The target is an AsnC family protein from Tropicibacter.

Target sequence: MTCVFIQIRCKPGTAYRVAGDIALREIHSELYSTSGEYDLLVKLYIPEGEDVGKYINDQLLDIEGIERTLTTLTFRAF

Starting antibody Fv, numbered sequentially along each chain: VH: QVKLVESGGGVVQPGRSLRLSCEASGFTSSYHFMHWVRQAPGKGLEWVAVIDEDADYIYYADSVKGRFTISRDNSKNTVFMQMDSLRAEDTAVYYCHRKDIGERGEFEYWGQGTLVTVSS VL: DIQMTQSPSTLSASVGDRVTITCRASQSVSNFLAWYQQKAGKAPKLLIYKGSYLKSGVPSRFSGSGSETDFTLTISSLQPDDVATYYCQQDKYKARTFGQGTKVEIK

The predicted pose of the binder on its target:
């Protein structure tokens, strides 16, 4: 499994509902609300050999209220 | 070493109440959902309810909504289901079920089940 | 609620046969589809998650395919240990609906 982090910016007033919709899918290992330009931080594990962009799109991006995402790939845990 | 144990089942008359418990042990602290799933004798699986670790996200199957209440006490590592206005169709084995996702994939855990019988 | 319809309800096959079970959702569930095995008197056991991913420790003769509304569980060569009831479940939406089950027997 490959670990990725996704920062999510939500439409104003929707962050907690979007967080609930993500959480209900039980796709994340961790999910946080955050300060700054983004509202949520999601940690995912993606199966080896998957197209990361397509996987995230299929699992996450049809949730109403998501405006923008920033995905950070990881290479190694210490 | 991880374990889920249901309790609180029994025989009751229609219209009465029962409270089920699901005690978790051996789990590392992580954000999770706990589910109740039931199975009537000789029948298929039916999802019943879910609660997240913080009790912020709680959902019910239509068949139990308004009659069952899921809750939790994290100091006891226990999830509860208060079942009010019980009907004959609520007769089932009740399981608690948890999924975790991590680096090595998806893991899942079931309790042994507790039998609820609603009969005159 | 999303309805999940399995076919067939009962299936009888010989050891070594290829067995196919289908599951149809009343609306798209993307790939949020799990397959469970349940042996008599025991709790269910996850076989396949996200439509096609084999859970660790499950024999490689099990496979899952499909997306959106139409899903298939395949056992490439039926073994005596595979006698069980199989359930699909969607886990995209709040009501985590199960199919009605498929009982697999050996002739």
């Amino acid at each position: 499994m490959t670990c990725v982090f996704i920062q999510i910016r939500c439409k104003p007033g929707t962050a907690y509902r979007v967080a609930g919709d993500i959480a209900l899918r039980e796709i994340h290992s961790e999910l946080y609300s955050t300060s700054g330009e983004y509202d949520l931080l999601v940690k995912l594990y993606i199966p080896e050999g998957e197209d990361v962009g397509k996987y995230i799109n299929d699992q996450l991006l049809d949730i109403e209220g998501i405006e923008r995402t920033l995905t950070t790939l990881t290479f190694r845990a210490f | 070493q991880v374990k889920l144990v249901e309790s609180g089942g029994g025989v009751v008359q229609p219209g009465r109440s029962l409270r089920l418990s699901c005690e978790a042990s051996g789990f590392t602290s992580s954000y999770h959902f706990m589910h109740w799933v039931r199975q009537a004798p000789g029948k298929g699986l039916e999802w019943v309810a879910v609660i997240d670790e913080d009790a912020d996200y709680i959902y019910y199957a239509d068949s139990v909504k308004g009659r069952f209440t899921i809750s939790r006490d994290n100091s006891k590592n226990t999830v509860f289901m208060q079942m009010d206005s019980l009907r004959a169709e609520d007769t089932a084995v009740y399981y608690c079920h948890r999924k975790d996702i991590g680096e090595r994939g998806e893991f899942e855990y079931w309790g042994q089940g507790t039998l609820v019988t609603v009969s005159s | 609620d999303i309805q999940m319809t399995q076919s067939p309800s009962t299936l009888s096959a010989s050891v070594g046969d290829r067995v196919t079970i289908t599951c149809r959702a009343s609306q798209s569930v993307s790939n949020f589809l799990a397959w469970y095995q349940q042996k008599a008197g025991k709790a269910p056991k996850l076989l396949i998650y996200k439509g096609s991913y084999l859970k660790s420790g499950v024999p490689s003769r099990f496979s899952g395919s499909g997306s959106e509304t139409d899903f298939t569980l395949t056992i490439s060569s039926l073994q005596p240990d595979d006698v069980a009831t199989y359930y699909c479940q969607q886990d995209k939406y709040k009501a985590r609906t199960f199919g009605q089950g498929t009982k697999v027997e050996i002739k």

Every structure and binding outcome here is a prediction from a computed model, not a measurement.

## Design 1: VL 32

What does VL F32H, in CDR-L1, do to the starting design?

It weakens predicted binding. Phenylalanine rests against target R25, I27 and Q59, while the smaller, more polar histidine keeps only R25 and Q59. VH Y31 also loses target H28, and VH Y57 its hydrogen bond to the target G20 backbone. The mutation is dropped.

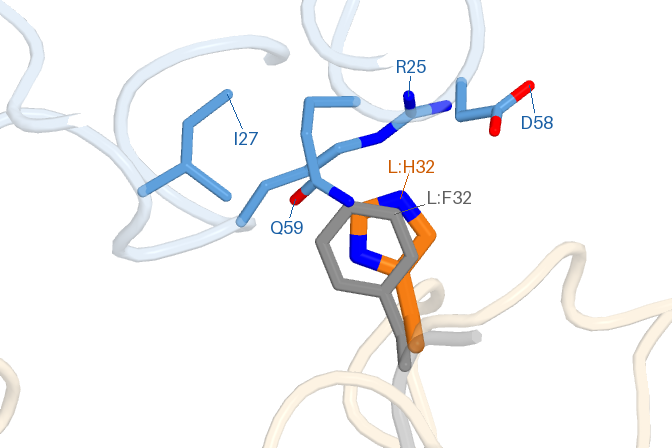
VL F32H near target R25, I27, D58 and Q59, with the old side chain gray, the new one orange and target residues blue. Here and below, any dashes link polar atoms that lie close in one sampled model; the discussion ignores those that don't recur across predictions.

## Design 2: VH 102, VH 104 and VL 53

How do VH G102A and R104N, in CDR-H3, fare with VL Y53W, in CDR-L2?

The design scores below the start. Tryptophan keeps tyrosine's packing on target P47 and E50 and adds Y55, but gives up the hydrogen bond to E50. VH N104 settles against target M1, while VH A102 makes no lasting contact. The loss cannot be pinned on one mutation.

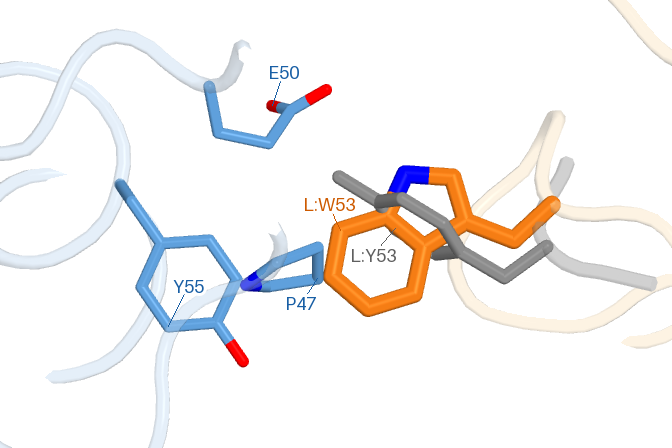
VL Y53W beside target P47, E50 and Y55.

## Design 3: VH 57

What happens with VH Y57R, in CDR-H2?

The score is about level with the start, so tyrosine stays. Arginine still lies against target G20 and hydrogen-bonds to the Y16 backbone, losing only the bond to the G20 backbone. Its long side chain can apparently stand in for a ring on this helix.

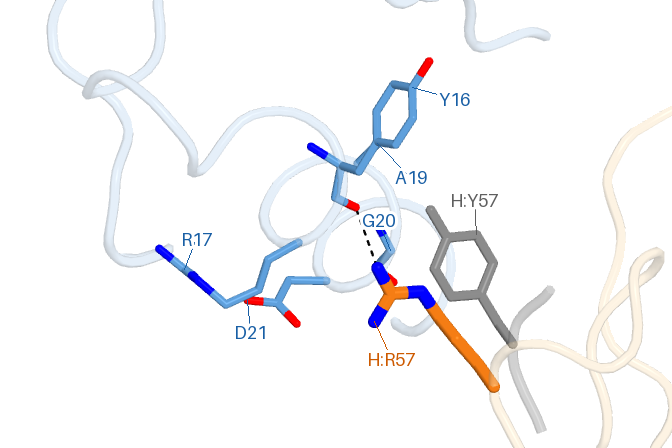
VH Y57R near target Y16, R17, A19, G20 and D21.

## Design 4: VH 33

What is the effect of VH F33V, in CDR-H1?

Predicted binding is stronger, making this the best design so far. Phenylalanine touches target A23, L24 and E26, and valine only E26. However, VH H35 now packs against target E26, VH V50 meets L24, and VH E53 hydrogen-bonds to H28, which VH Y31 releases. The smaller side chain may let its neighbors fit more closely.

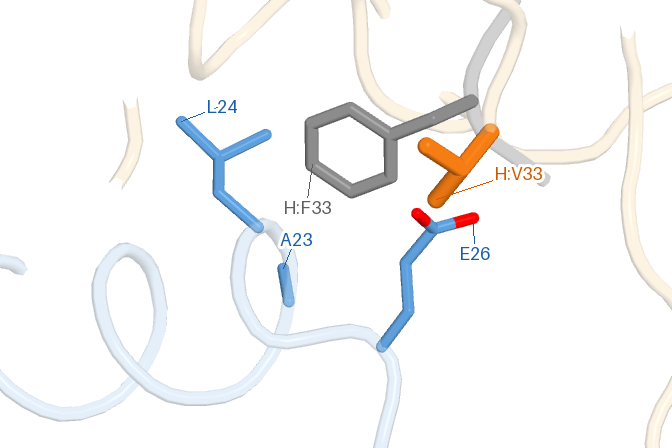
VH F33V beside target A23, L24 and E26.

## Design 5: VH 35

How does VH H35R, in CDR-H1, compare?

It scores below the best design so far. Histidine both hydrogen-bonds to and packs against target E26, whereas arginine forms a salt bridge without the packing. VL K92 also ends up near the like-charged target R25. Since VL R96 pairs with E26 from the start, another long cation may be a poor fit.

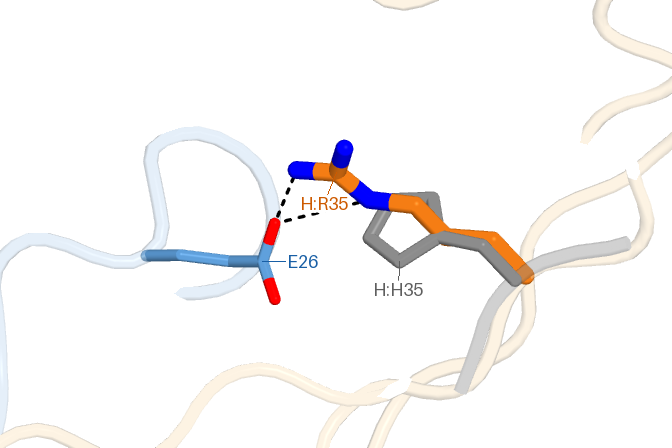
VH H35R facing target E26.

## Design 6: VH 59

What follows from VH Y59D, in CDR-H2?

Predicted binding weakens. Tyrosine only grazes target L24, and aspartate has no stable contact. VL K94 loses its salt bridge to target D21, and VL K92 again nears target R25. The added negative charge may disturb that bridge, so even a peripheral residue can matter.

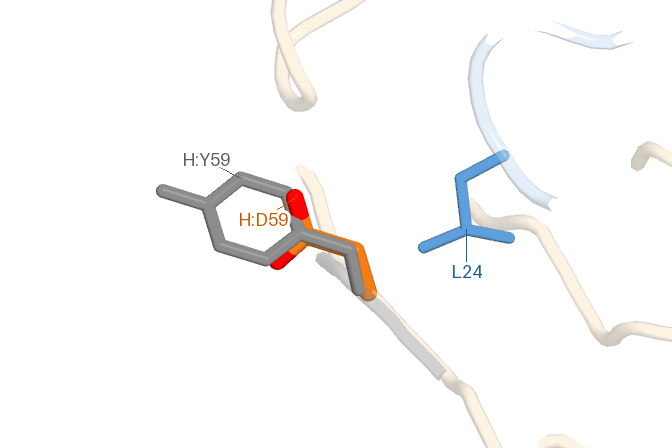
VH Y59D near target L24.

## Design 7: VH 57 and VL 32

What comes of pairing VH Y57H with VL F32H?

The pair scores below the best design so far. VH H57 keeps the hydrogen bond to the target Y16 backbone but loses A19. VL H32 again misses target I27, and VL K50 loses a hydrogen bond to target Q59. Because F32H was unfavorable alone, VH H57 need not be the cause.

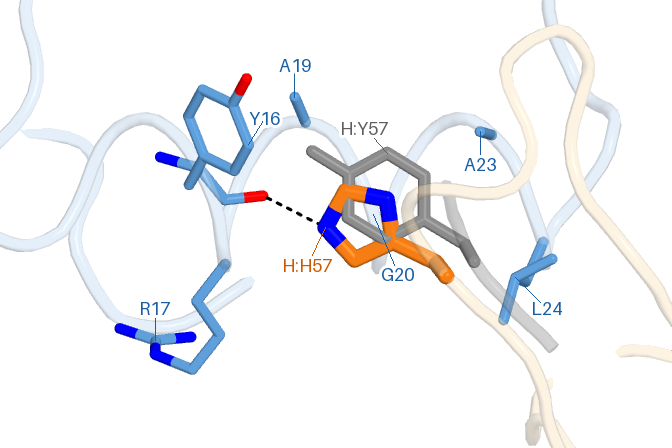
VH Y57H near target Y16, R17, A19, G20, A23 and L24.

## Design 8: VL 31

Where does VL N31R, in CDR-L1, leave the design?

Predicted binding is essentially unchanged, and asparagine stays. Arginine gains salt bridges to target E50 and D58, but both this position and VL K50 lose hydrogen bonds to target Q59. The gains and losses seem to cancel.

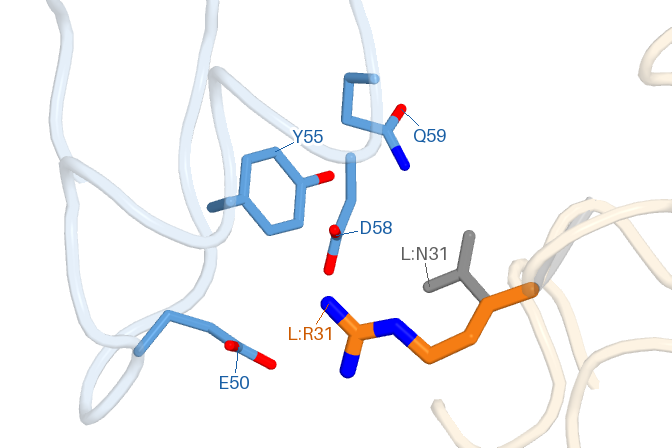
VL N31R among target E50, Y55, D58 and Q59.

## Design 9: VH 58 and VL 32

How do VH I58T, in CDR-H2, and VL F32N perform together?

They score above the best design so far, and both are carried forward. VL N32 trades the ring's packing for a hydrogen bond to target Q59. In CDR-L3, VL K92 and R96 gain hydrogen bonds to the target backbone at D58 and R25 respectively, and VL Y93 packs against R25. VH 58 only brushes target L24 either way.

The contacts point toward VL N32, though neither mutation is tested alone. Asparagine also gives up target I27, so that loss is unlikely to explain histidine's result by itself.

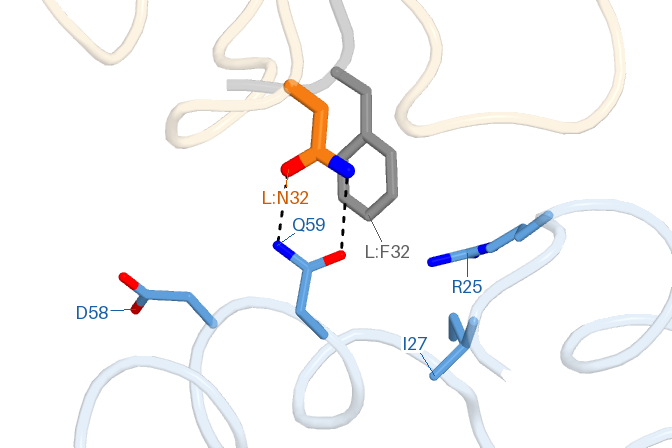
VL F32N near target R25, I27, D58 and Q59.

## Design 10: VH 57, VL 32 and VL 96

What results from combining VH Y57N, VL N32H and VL R96L?

Predicted binding is far weaker. VL R96 forms a salt bridge with target E26 and hydrogen-bonds to the L24 and R25 backbone, and leucine can do neither. VH N57 loses target A19 and the bond to the Y16 backbone, while VL H32 keeps the bond to target Q59. Losing arginine's network is a plausible main cause, but it is not isolated.

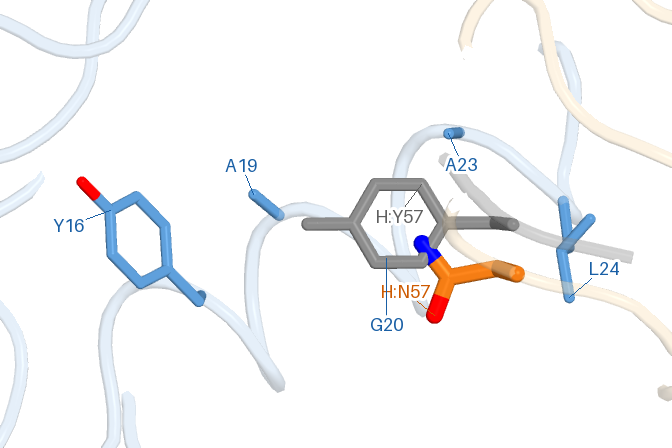
VH Y57N near target Y16, A19, G20, A23 and L24.

## Design 11: VH 35, VH 53 and VL 93

How does the design respond to VH H35Y, VH E53D and VL Y93D?

It scores far below the best design so far. VH Y35 preserves the hydrogen bond to target E26. In CDR-H2, VH D53, one carbon shorter than glutamate, no longer reaches target H28. VL D93 hardly meets target R25, despite their opposite charges, whereas tyrosine packs against it. Any of the three could contribute.

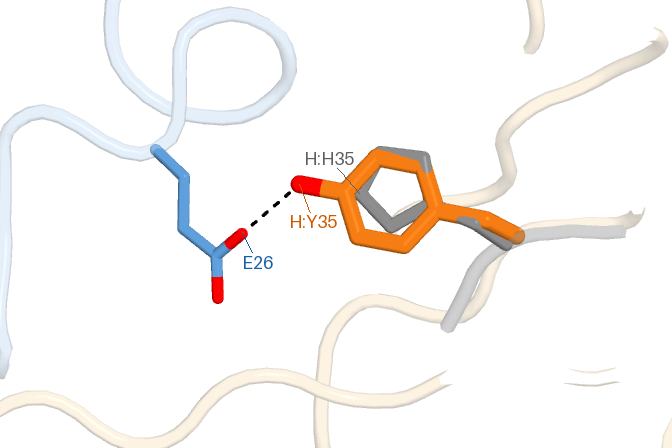
VH H35Y facing target E26.

## Design 12: VH 102, VH 104 and VL 53

What if VH G102A and R104N are joined by VL Y53L?

The score stays about the same, and none is kept. Leucine holds on to target P47 but loses both packing and the hydrogen bond at E50. The two mutated VH positions have little or no target contact, though VH E103 gains packing on target Y45. The E50 bond appears dispensable here, or its loss is offset.

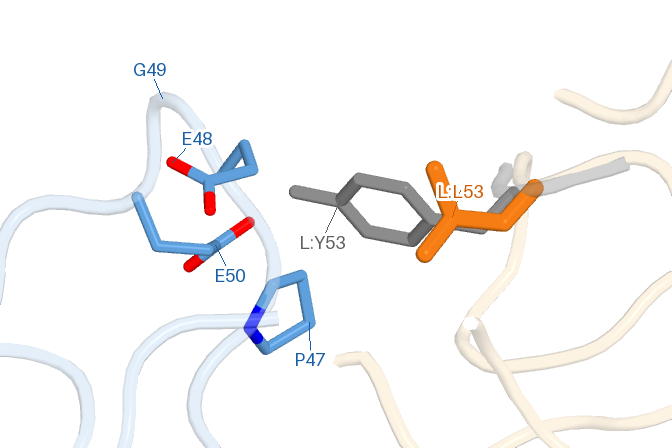
VL Y53L beside target P47, E48, G49 and E50.

## Design 13: VH 58 and VH 103

What is the effect of VH T58I with VH E103Q, in CDR-H3?

Predicted binding is weaker. VH E103 makes a backbone-to-backbone hydrogen bond with target M1. Glutamine instead packs against target H28, S29, L44 and Y45 and bonds to the Y45 backbone. Meanwhile VH E53 loses its bond to target H28, and VL Y53 its packing on target E50. VH 58 remains marginal. New contacts in one loop may come at a cost elsewhere.

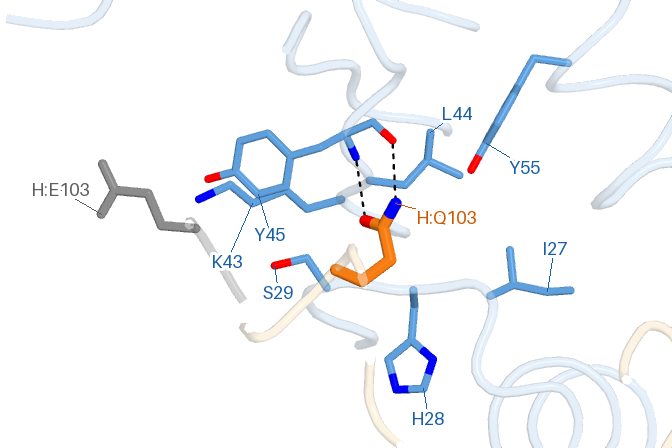
VH E103Q, with the old binder laid onto the new pose, near target I27, H28, S29, K43, L44, Y45 and Y55.

## Design 14: VH 52, VH 57 and VH 102

How do VH D52S, Y57F and G102T fare as a set?

The set scores above the best design so far, and all three are kept. Without a hydroxyl, VH F57 loses the bond to the target Y16 backbone but packs against Y16 as well as A19, G20 and L24, a largely nonpolar patch. VH S52 and T102 touch the target as lightly as their predecessors. VH E103 gains target Y45, and framework VL Y49 gains target M1. The credit belongs to the combination.

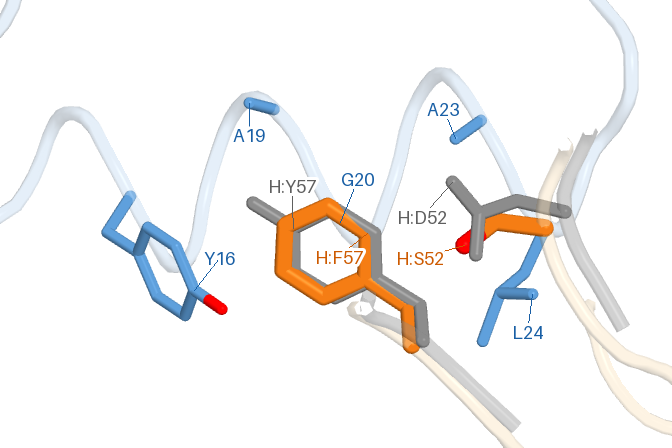
VH Y57F and D52S near target Y16, A19, G20, A23 and L24.

## Design 15: VH 53

What does VH E53N do?

The design scores below the best design so far, so glutamate stays. Shorter, neutral asparagine loses the hydrogen bond to target H28, and a new bond from VH D56 to target Y16 does not seem to compensate. Aspartate also loses H28, suggesting that reach matters here.

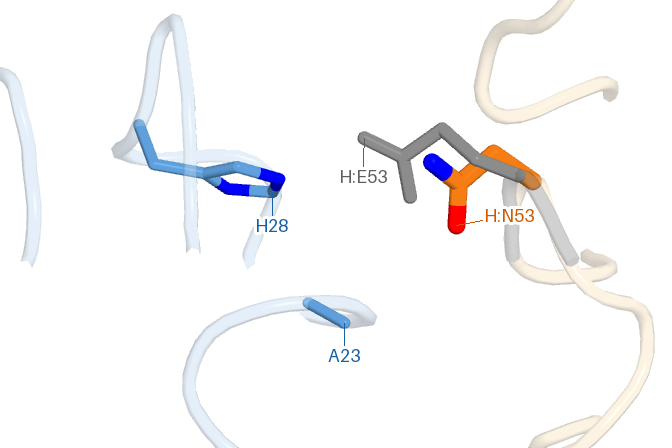
VH E53N near target A23 and H28.

## What the target wants

Design 14 is the best overall, with far stronger predicted binding than the start and a confidently modeled interface. It carries VH F33V, D52S, Y57F, I58T and G102T, plus VL F32N.

Final sequence: VH: QVKLVESGGGVVQPGRSLRLSCEASGFTSSYHVMHWVRQAPGKGLEWVAVISEDADFTYYADSVKGRFTISRDNSKNTVFMQMDSLRAEDTAVYYCHRKDITERGEFEYWGQGTLVTVSS VL: DIQMTQSPSTLSASVGDRVTITCRASQSVSNNLAWYQQKAGKAPKLLIYKGSYLKSGVPSRFSGSGSETDFTLTISSLQPDDVATYYCQQDKYKARTFGQGTKVEIK

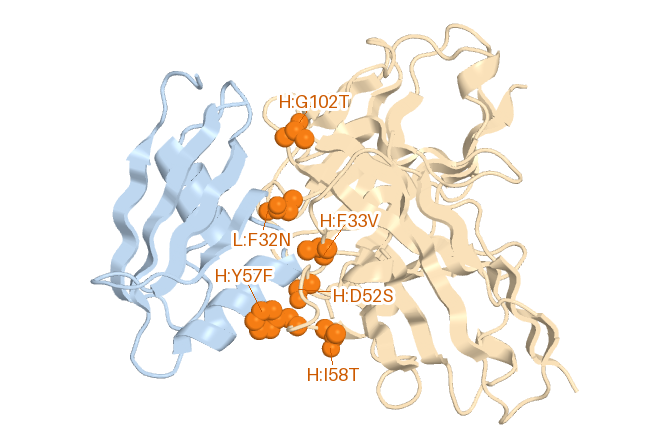
The whole final complex, with the target pale blue, the binder pale orange and side chains that differ from the start as orange spheres.

Around target L24 to H28, the predictions favor a polar network: arginine at VL 96 for E26 and the nearby backbone, histidine at VH 35 for E26, glutamate at VH 53 to reach H28, and tyrosine at VL 93 against R25. Beside them, valine is preferred to phenylalanine at VH 33.

On the helix from target Y16 to L24, they favor a large packing side chain at VH 57, phenylalanine in the best combination, with VL K94 pairing with target D21. At target Q59, the best design uses a small hydrogen-bonding asparagine at VL 32. VL 31 and VL 53 appear more tolerant.

The predictions argue against arginine at VH 35, aspartate at VH 59, histidine at VL 32 and shorter side chains at VH 53. Combinations that remove VL R96 or Y93 fare worst, and a new salt bridge is not worth pursuing at the expense of existing hydrogen bonds and packing.